The target is a ricin B lectin domain-containing protein from Agaricaceae, possibly a single domain of it: MLFRTSLHFIATALSAVAASPAAHGRPHKLAPGLYRINNHAAGTWARNTPGPGHQGPWRSMIIMTTDAITGYQVWNISHYEEGYMIRNHGSGNLAFSTGHEGNLVEGFSDSLTKWYIEPAGGDSYKIQYPNRDLVWTLANVDDFWKTVALEPAQGTDSQLFQFTY

The starting design is an 82-residue minibinder: MLKEILKLILKITKDNPEEFKEELKIVLKLIPKKKDESLLDEIFEFMDSLSPEEGEKFYDVLAEFMVDRRDDRRRRRRRRRR

Co-folded model of the target and the binder:
Amino acid sequence: MLFRTSLHFIATALSAVAASPAAHGRPHKLAPGLYRINNHAAGTWARNTPGPGHQGPWRSMIIMTTDAITGYQVWNISHYEEGYMIRNHGSGNLAFSTGHEGNLVEGFSDSLTKWYIEPAGGDSYKIQYPNRDLVWTLANVDDFWKTVALEPAQGTDSQLFQFTY
Amino acid sequence: MLKEILKLILKITKDNPEEFKEELKIVLKLIPKKKDESLLDEIFEFMDSLSPEEGEKFYDVLAEFMVDRRDDRRRRRRRRRR
């Protein structure tokens, strides 16, 4: 239990919002914290690495992978205005999109998107672009290149995500 | 192996952006859909070796390729639903 005790010291706001999502009760707003982001349809985890050249472009790839846990699969979810910002813990990049249908969700070093993370049944969430019916969708479920794109919300498994430690 | 192929493409097409794009797309298309995800580490290592300018060009091609693969799959699904 030592690790959990230390986490309580660091995350005063986390202890206040660390109420567990009820497994069979009312859906809970996602508490800020460090998570891995899993996609329901494929059981894959969001990964972002730094852009080319280490101090490289403001743009970088987000890929859903089954690889072993790395720092590039850990995301810092924090409040931003009435929504959330989603920052990769390993890369420091922010999940970003300009909010058009079909756009990839990408990692940017200097641009953020305010994401709405809403309970979507069970332990799942949808991740929505502000003021548009566009949500994170696992594209190419059967492909090596498993990207995340913004698509109209349809409640499919490819649009459902879990946030876990 | 993939990293060395990508380095070769970059070298032989350095003054021809269209040839770079076409050669890179051919190599990316040859990666099997169910291939071992360890190839991602090779791709990331290659990208780390690039200058910011080279990296931006490479990523633009890669992003376009990934979108095109998704769009091709959707076109096939729409046809089947008619």

The site combines strands and loops. One target loop presents the aromatic residues F144 and W145, while nearby strands supply the nonpolar M61 and I63 and the charged R47, E106 and E151. The binder meets this surface with helices 2, 3 and 4. None of these binders has been made or assayed, so every structure and binding effect is a prediction.

Each mutant is built on the current lead, the best design so far, and compared with it.

## Mutant 1: Y59F

Y59F scores below the starting design. In helix 4, Y59 lies against target R59, S60 and M61 and hydrogen-bonds to E106. Phenylalanine keeps the ring but lacks the hydroxyl, and the mutant cannot be placed reliably on the target. The bond to E106 probably matters in this design.

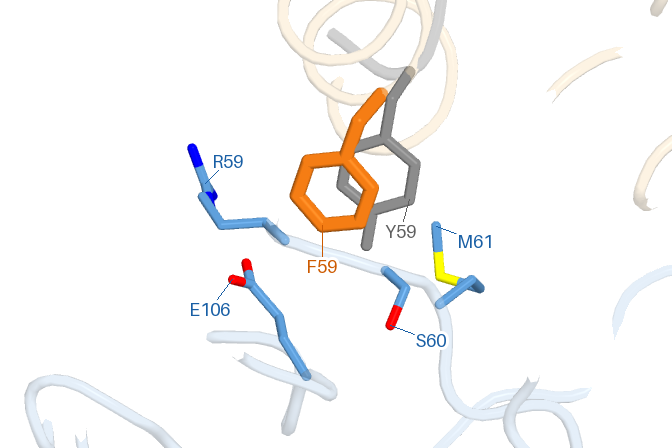
Y59F beside target R59, S60, M61 and E106, with the old side chain gray, the new one orange and target residues blue. In every panel, a dashed line is a polar contact in that particular model; the description keeps to bonds found in a majority of the models.

## Mutant 2: D36T and L40M

Together, D36T and L40M are predicted to be deleterious. Binder loop residue D36 only grazes target F144, whereas L40 in helix 3 rests against T65 and F144. Flexible methionine may fill that space less well, but the complex is uncertain and neither mutation is isolated.

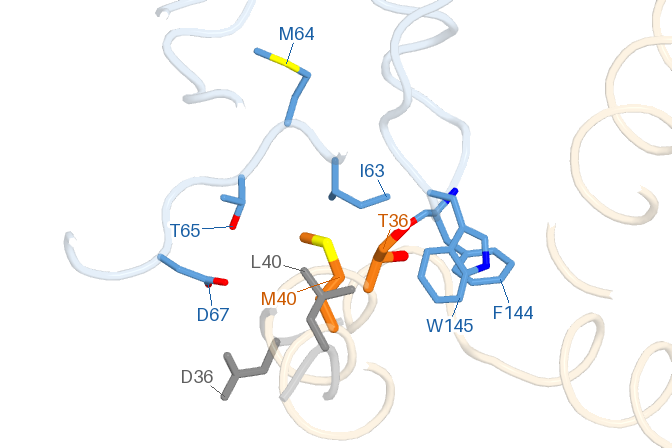
L40M and D36T near target I63, T65, F144 and W145.

## Mutant 3: I43V, Y59S and M66L

The combination of I43V, Y59S and M66L scores below the current lead. Binder I43 touches target W145, M66 touches M61, W145 and T147, and Y59 bonds to E106. Two side chains shrink and another changes shape, leaving no dependable binding mode and no single cause.

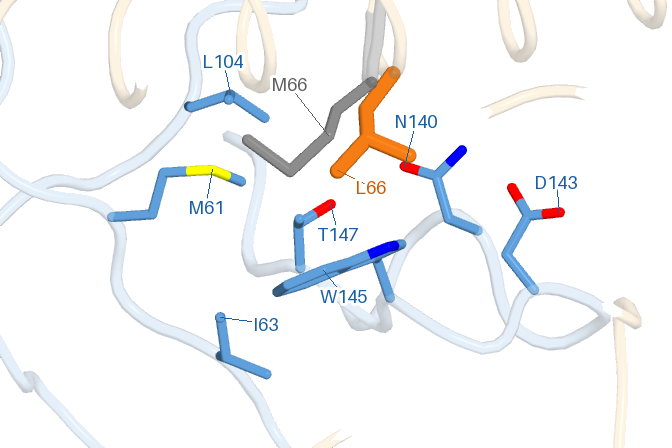
M66L among target M61, W145 and T147.

## Mutant 4: D36K, R73E and R74F

D36K, R73E and R74F also score below the current lead. Binder D36 and R73 hardly reach the target, but R74 in helix 4 forms a salt bridge with E151. Removing positive charge near an acidic surface could be costly, though the mutant's placement is too doubtful to confirm this.

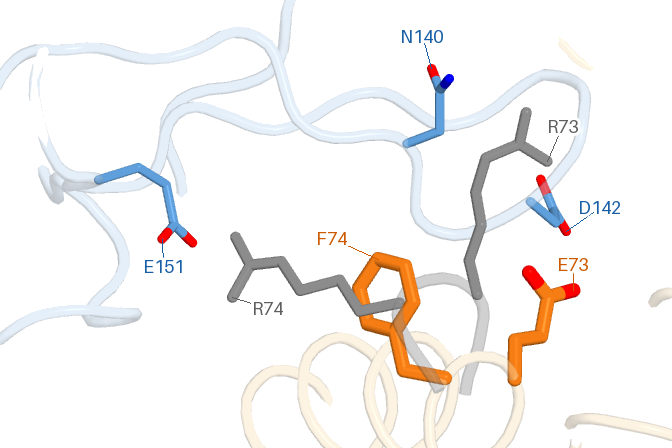
R73E and R74F near target N140, D142 and E151.

## Mutant 5: Y59S

Alone, Y59S is predicted to be strongly deleterious, and no clear complex emerges. Serine has a hydroxyl, but is probably too short to reach target E106 or cover M61. With mutant 1, this suggests that the starting design relies on both the ring and its polar tip.

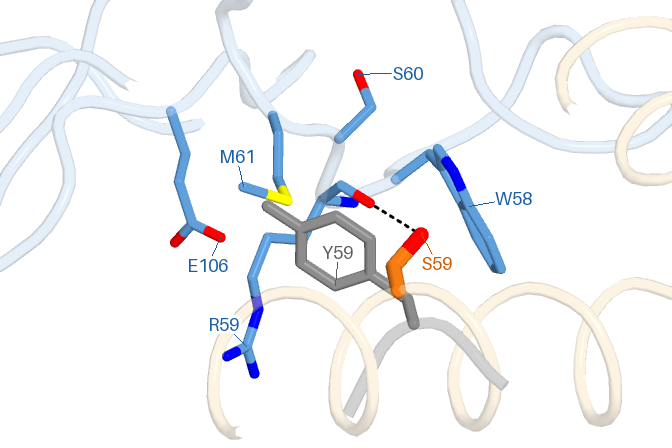
Y59S beside target R59, S60, M61 and E106.

## Mutant 6: F44L

With F44L, the design scores below the current lead. F44 in helix 3 lies across target R47, T49 and M61. Leucine is still hydrophobic but lacks the broad, flat face, which may be why its binding mode remains unsettled.

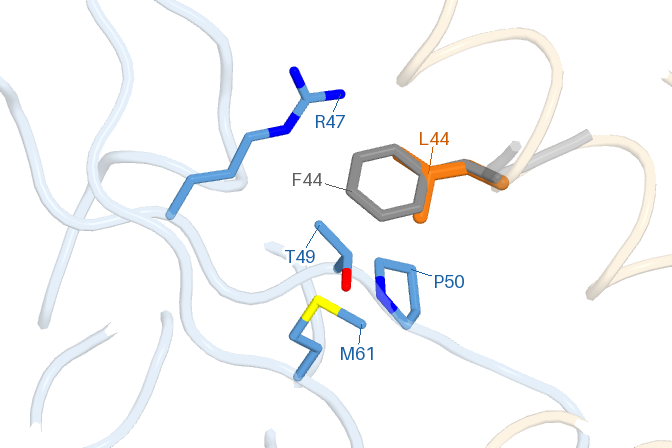
F44L near target R47, T49, P50 and M61.

## Mutant 7: R70K

R70K is predicted to be neutral. In helix 4, R70 touches target G102 and A139 and hydrogen-bonds to the G102 backbone. Lysine keeps that bond and the A139 contact, reaches A149 and forms a salt bridge with E151.

Elsewhere, binder L40 and M66 gain contacts, while L28, F65 and R69 lose theirs with target W145. Gains and losses may cancel, and R70 stays.

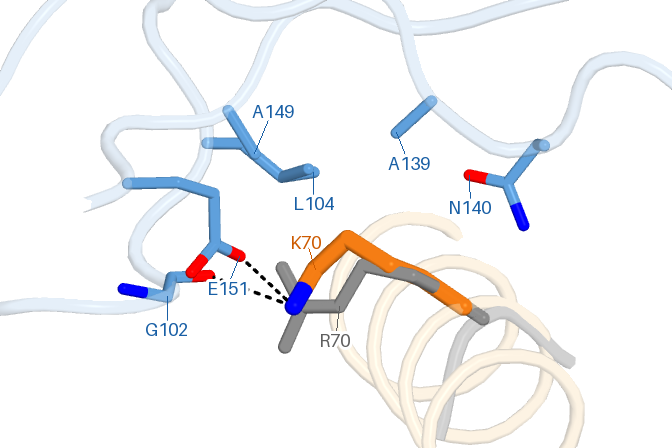
R70K among target G102, A139, A149 and E151.

## Mutant 8: V67Y

V67Y scores above the current lead and replaces it. Valine in helix 4 touches only target L104. Tyrosine keeps that contact, extends to N103 and hydrogen-bonds to the L104 backbone, while binder P32 now meets F144. A ring with a polar tip seems suited to a loop offering both a nonpolar side chain and exposed backbone.

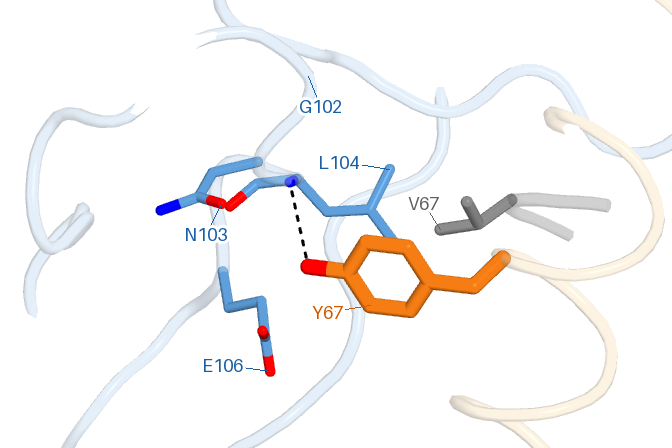
V67Y beside target G102, N103, L104 and E106.

## Mutant 9: L40M and R73N

The pair L40M and R73N scores far below the current lead. In that lead, L40 contacts target F144 and W145, and R73 lies along N140 and forms a salt bridge with D143. Short, neutral asparagine cannot keep the charge pair, and methionine may fit the rings poorly. Without a trustworthy complex, both remain suspects.

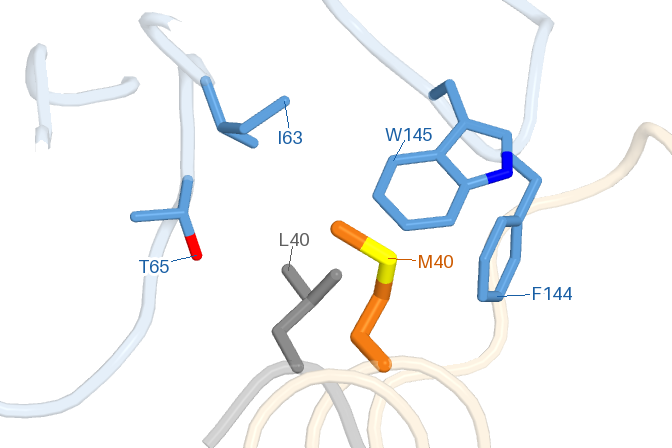
L40M near target I63, T65, F144 and W145.

## Mutant 10: D36S and R73N

Pairing D36S with R73N is predicted to be deleterious, and the binder's position is again uncertain. Since D36 only brushes target F144, losing the salt bridge from R73 to D143 is the likelier cause. The drop is smaller than in mutant 9, hinting that L40M adds its own cost there.

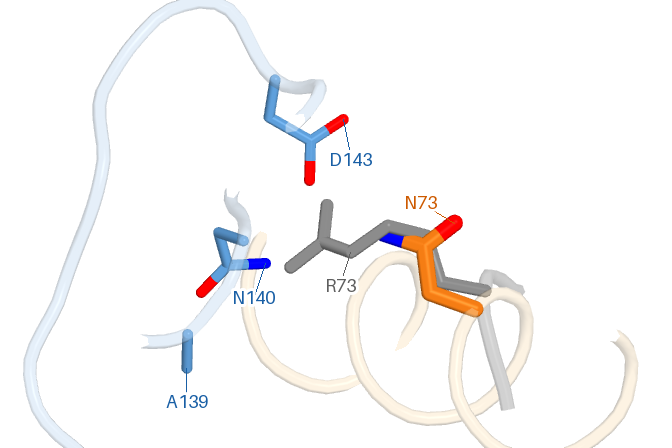
R73N near target A139, N140 and D143.

## Mutant 11: I43Q, D60S and Y67W

A strongly deleterious effect is predicted for I43Q, D60S and Y67W. Binder D60 has no stable target contact in the current lead. However, glutamine puts a polar group where I43 meets target W145, and tryptophan lacks the hydroxyl with which Y67 can bond to the L104 backbone. Either could explain the absence of a convincing complex.

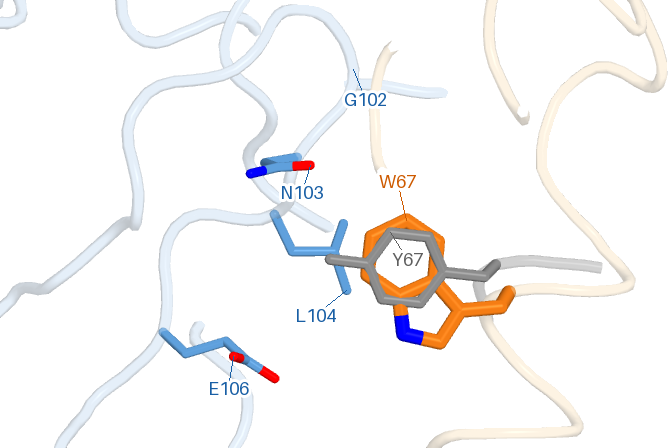
Y67W beside target G102, N103, L104 and E106.

## Mutant 12: I43K and S51F

I43K with S51F scores far below the current lead. Binder loop residue S51 scarcely meets target P52, while lysine brings a charge to the nonpolar contact between I43 and W145. No reliable placement results. Position 43 may need a hydrophobic residue, although it is never changed alone.

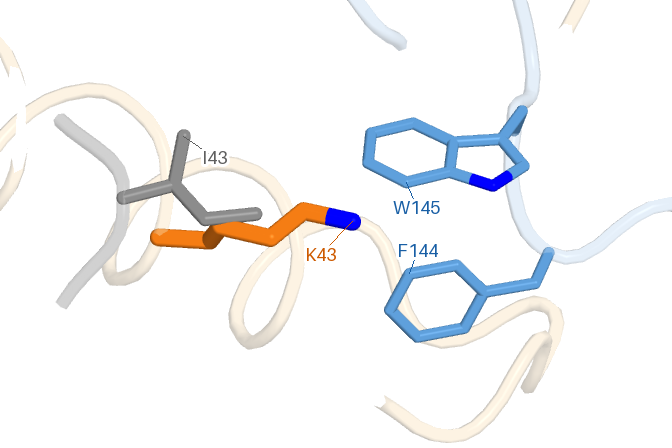
I43K near target F144 and W145, with the mutant laid onto the earlier design's pose.

## Mutant 13: E56D, F65Y and R70F

Combining E56D, F65Y and R70F is predicted to be strongly deleterious. All are in helix 4, where E56 touches target W58, F65 touches W145, and R70 now contacts G102 and A149 and pairs with E151. Phenylalanine offers E151 no polar partner, and aspartate may fall short of W58. The modelled complex is too uncertain to decide between these explanations.

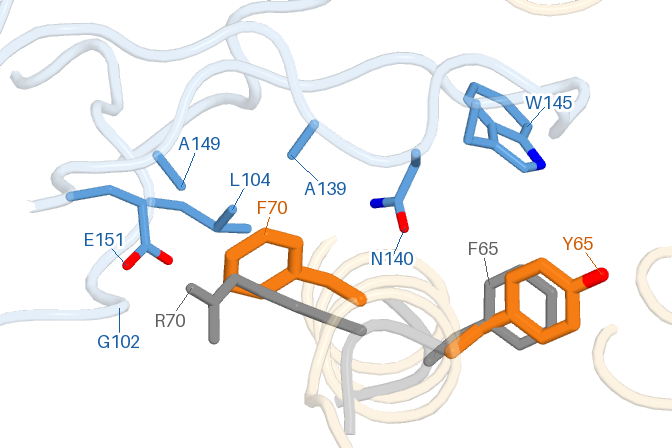
R70F and F65Y near target G102, W145, A149 and E151.

## Mutant 14: R70Y

R70Y is predicted to be beneficial and joins the current lead. Tyrosine retains arginine's contacts with target G102 and A149, adds L104 and A139, and replaces the E151 salt bridge with a hydrogen bond. Binder L62 loses touch with M61.

The ring probably covers this patch better while still satisfying E151. Arginine and lysine can also engage that acid, whereas the phenylalanine of mutant 13 cannot.

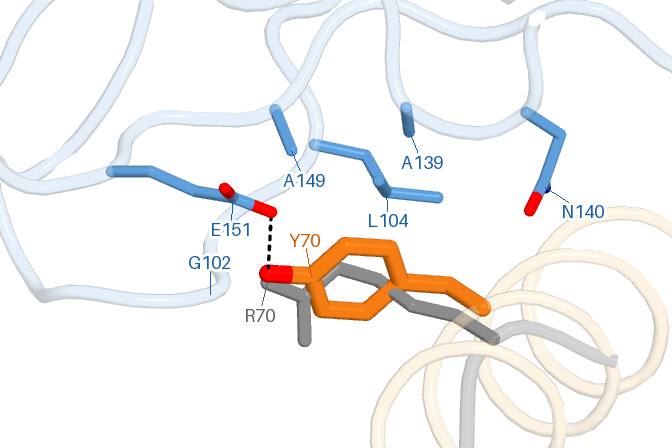
R70Y among target G102, L104, A139, A149 and E151.

## Mutant 15: L28V

Though conservative, L28V scores far below the current lead. L28 in helix 2 rests against target W145 and makes a backbone hydrogen bond to it. Valine keeps the contact but loses the bond. Binder I31 and P32 also leave W145, P32 leaves F144, and D41 approaches the like-charged target D67.

New F144 contacts from L39 and I43 do not appear to compensate. The shorter side chain may shift how helix 2 sits against the aromatic loop.

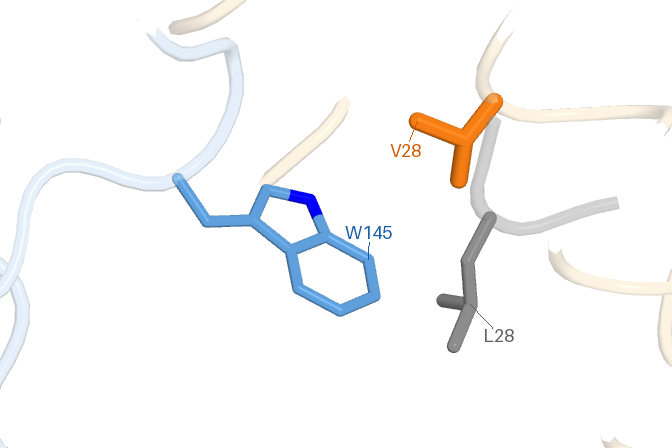
L28V beside target W145.

## Mutant 16: F65Y and M66L

Together, F65Y and M66L score above the current lead, and both are kept. Y65 still touches target W145, and L66 still touches M61, W145 and T147. Binder Y59 gains a hydrogen bond to the M61 backbone, while the L28 backbone bond, the P32 contact with W145 and a salt bridge from D60 to target R59 disappear.

These contacts do not clearly explain the gain. Both mutations occur in earlier, poorer mutants, so a combination's outcome need not apply to each member.

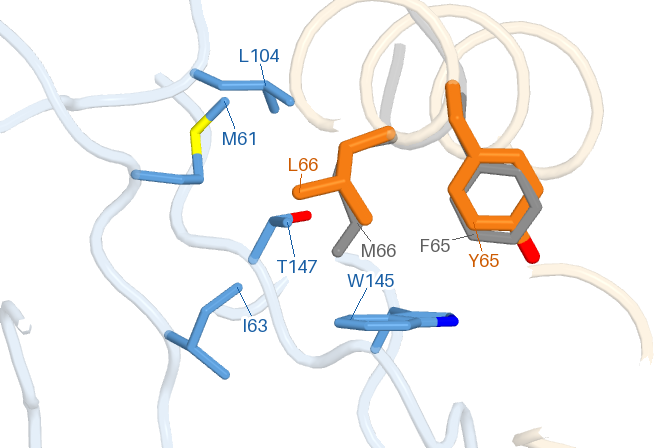
M66L and F65Y near target M61, W145 and T147.

## Mutant 17: L40Q

The prediction for L40Q is deleterious. Leucine contacts both target F144 and W145, but glutamine keeps only F144. Binder P32, F44 and Y59 also lose contacts, although L66 gains a backbone bond to N140 and R73 a salt bridge with D142. A polar amide seems a poor substitute for leucine against these rings.

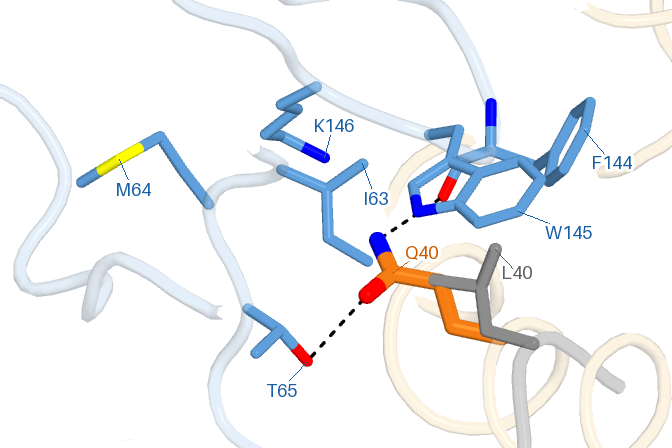
L40Q near target I63, T65, F144 and W145.

## Mutant 18: P32A, D48E and Y59S

P32A, D48E and Y59S score above the current lead, and all are retained. A32 preserves the contact with target F144. In helix 3, D48 only skims the target, but the longer E48 lies against P50 and Y72 and hydrogen-bonds to Y72. S59 gives up tyrosine's bonds to M61 and E106 and only grazes target R59.

Meanwhile, binder L28 regains its backbone bond to W145, E37 reaches F144 and F44 reaches P50. No mutation can be credited alone. Y59S may be tolerable here, unlike in mutant 5, because the interface has broadened and Y67 bonds to E106 in this design.

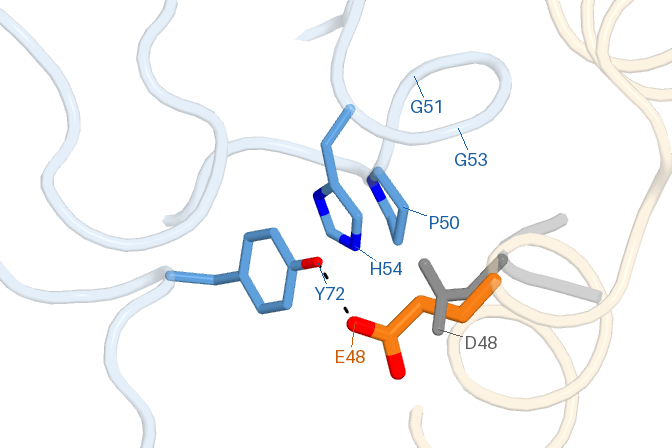
D48E near target P50, H54 and Y72.

## The final design

Mutant 18 is the best design overall. It scores far above the start and has a confidently predicted interface. It carries P32A, D48E, Y59S, F65Y, M66L, V67Y and R70Y.

Final sequence: MLKEILKLILKITKDNPEEFKEELKIVLKLIAKKKDESLLDEIFEFMESLSPEEGEKFSDVLAEYLYDRYDDRRRRRRRRRR

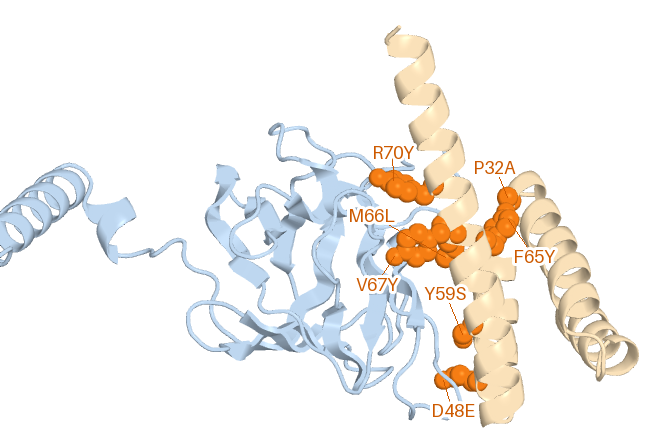
The whole final complex, with the target pale blue, the binder pale orange and side chains that differ from the start as orange spheres.

## What the target wants

The predictions favor hydrophobic cover around target F144 and W145, supplied by binder L28, I31, A32, L40, L62, Y65 and L66. Leucine is preferred to valine at 28 and to glutamine at 40, and phenylalanine to leucine at 44, beside target R47 and T49.

The clearest individual gains come from tyrosines at binder positions 67 and 70. Their rings cover the surface around target L104 while they hydrogen-bond to its backbone, E106 and E151.

Around the edges, the favored design matches charges: binder D41 pairs with target R47, and R69, R73 and R77 face the acidic D142, D143 and E151. Binder E48 adds a bond to target Y72.

The predictions argue against shrinking residues at 28 and 44 and, less firmly, against polar residues at 43 or losing the charge at 73. Replacing Y59 is disfavored in the starting design and appears tolerable only once other contacts are in place.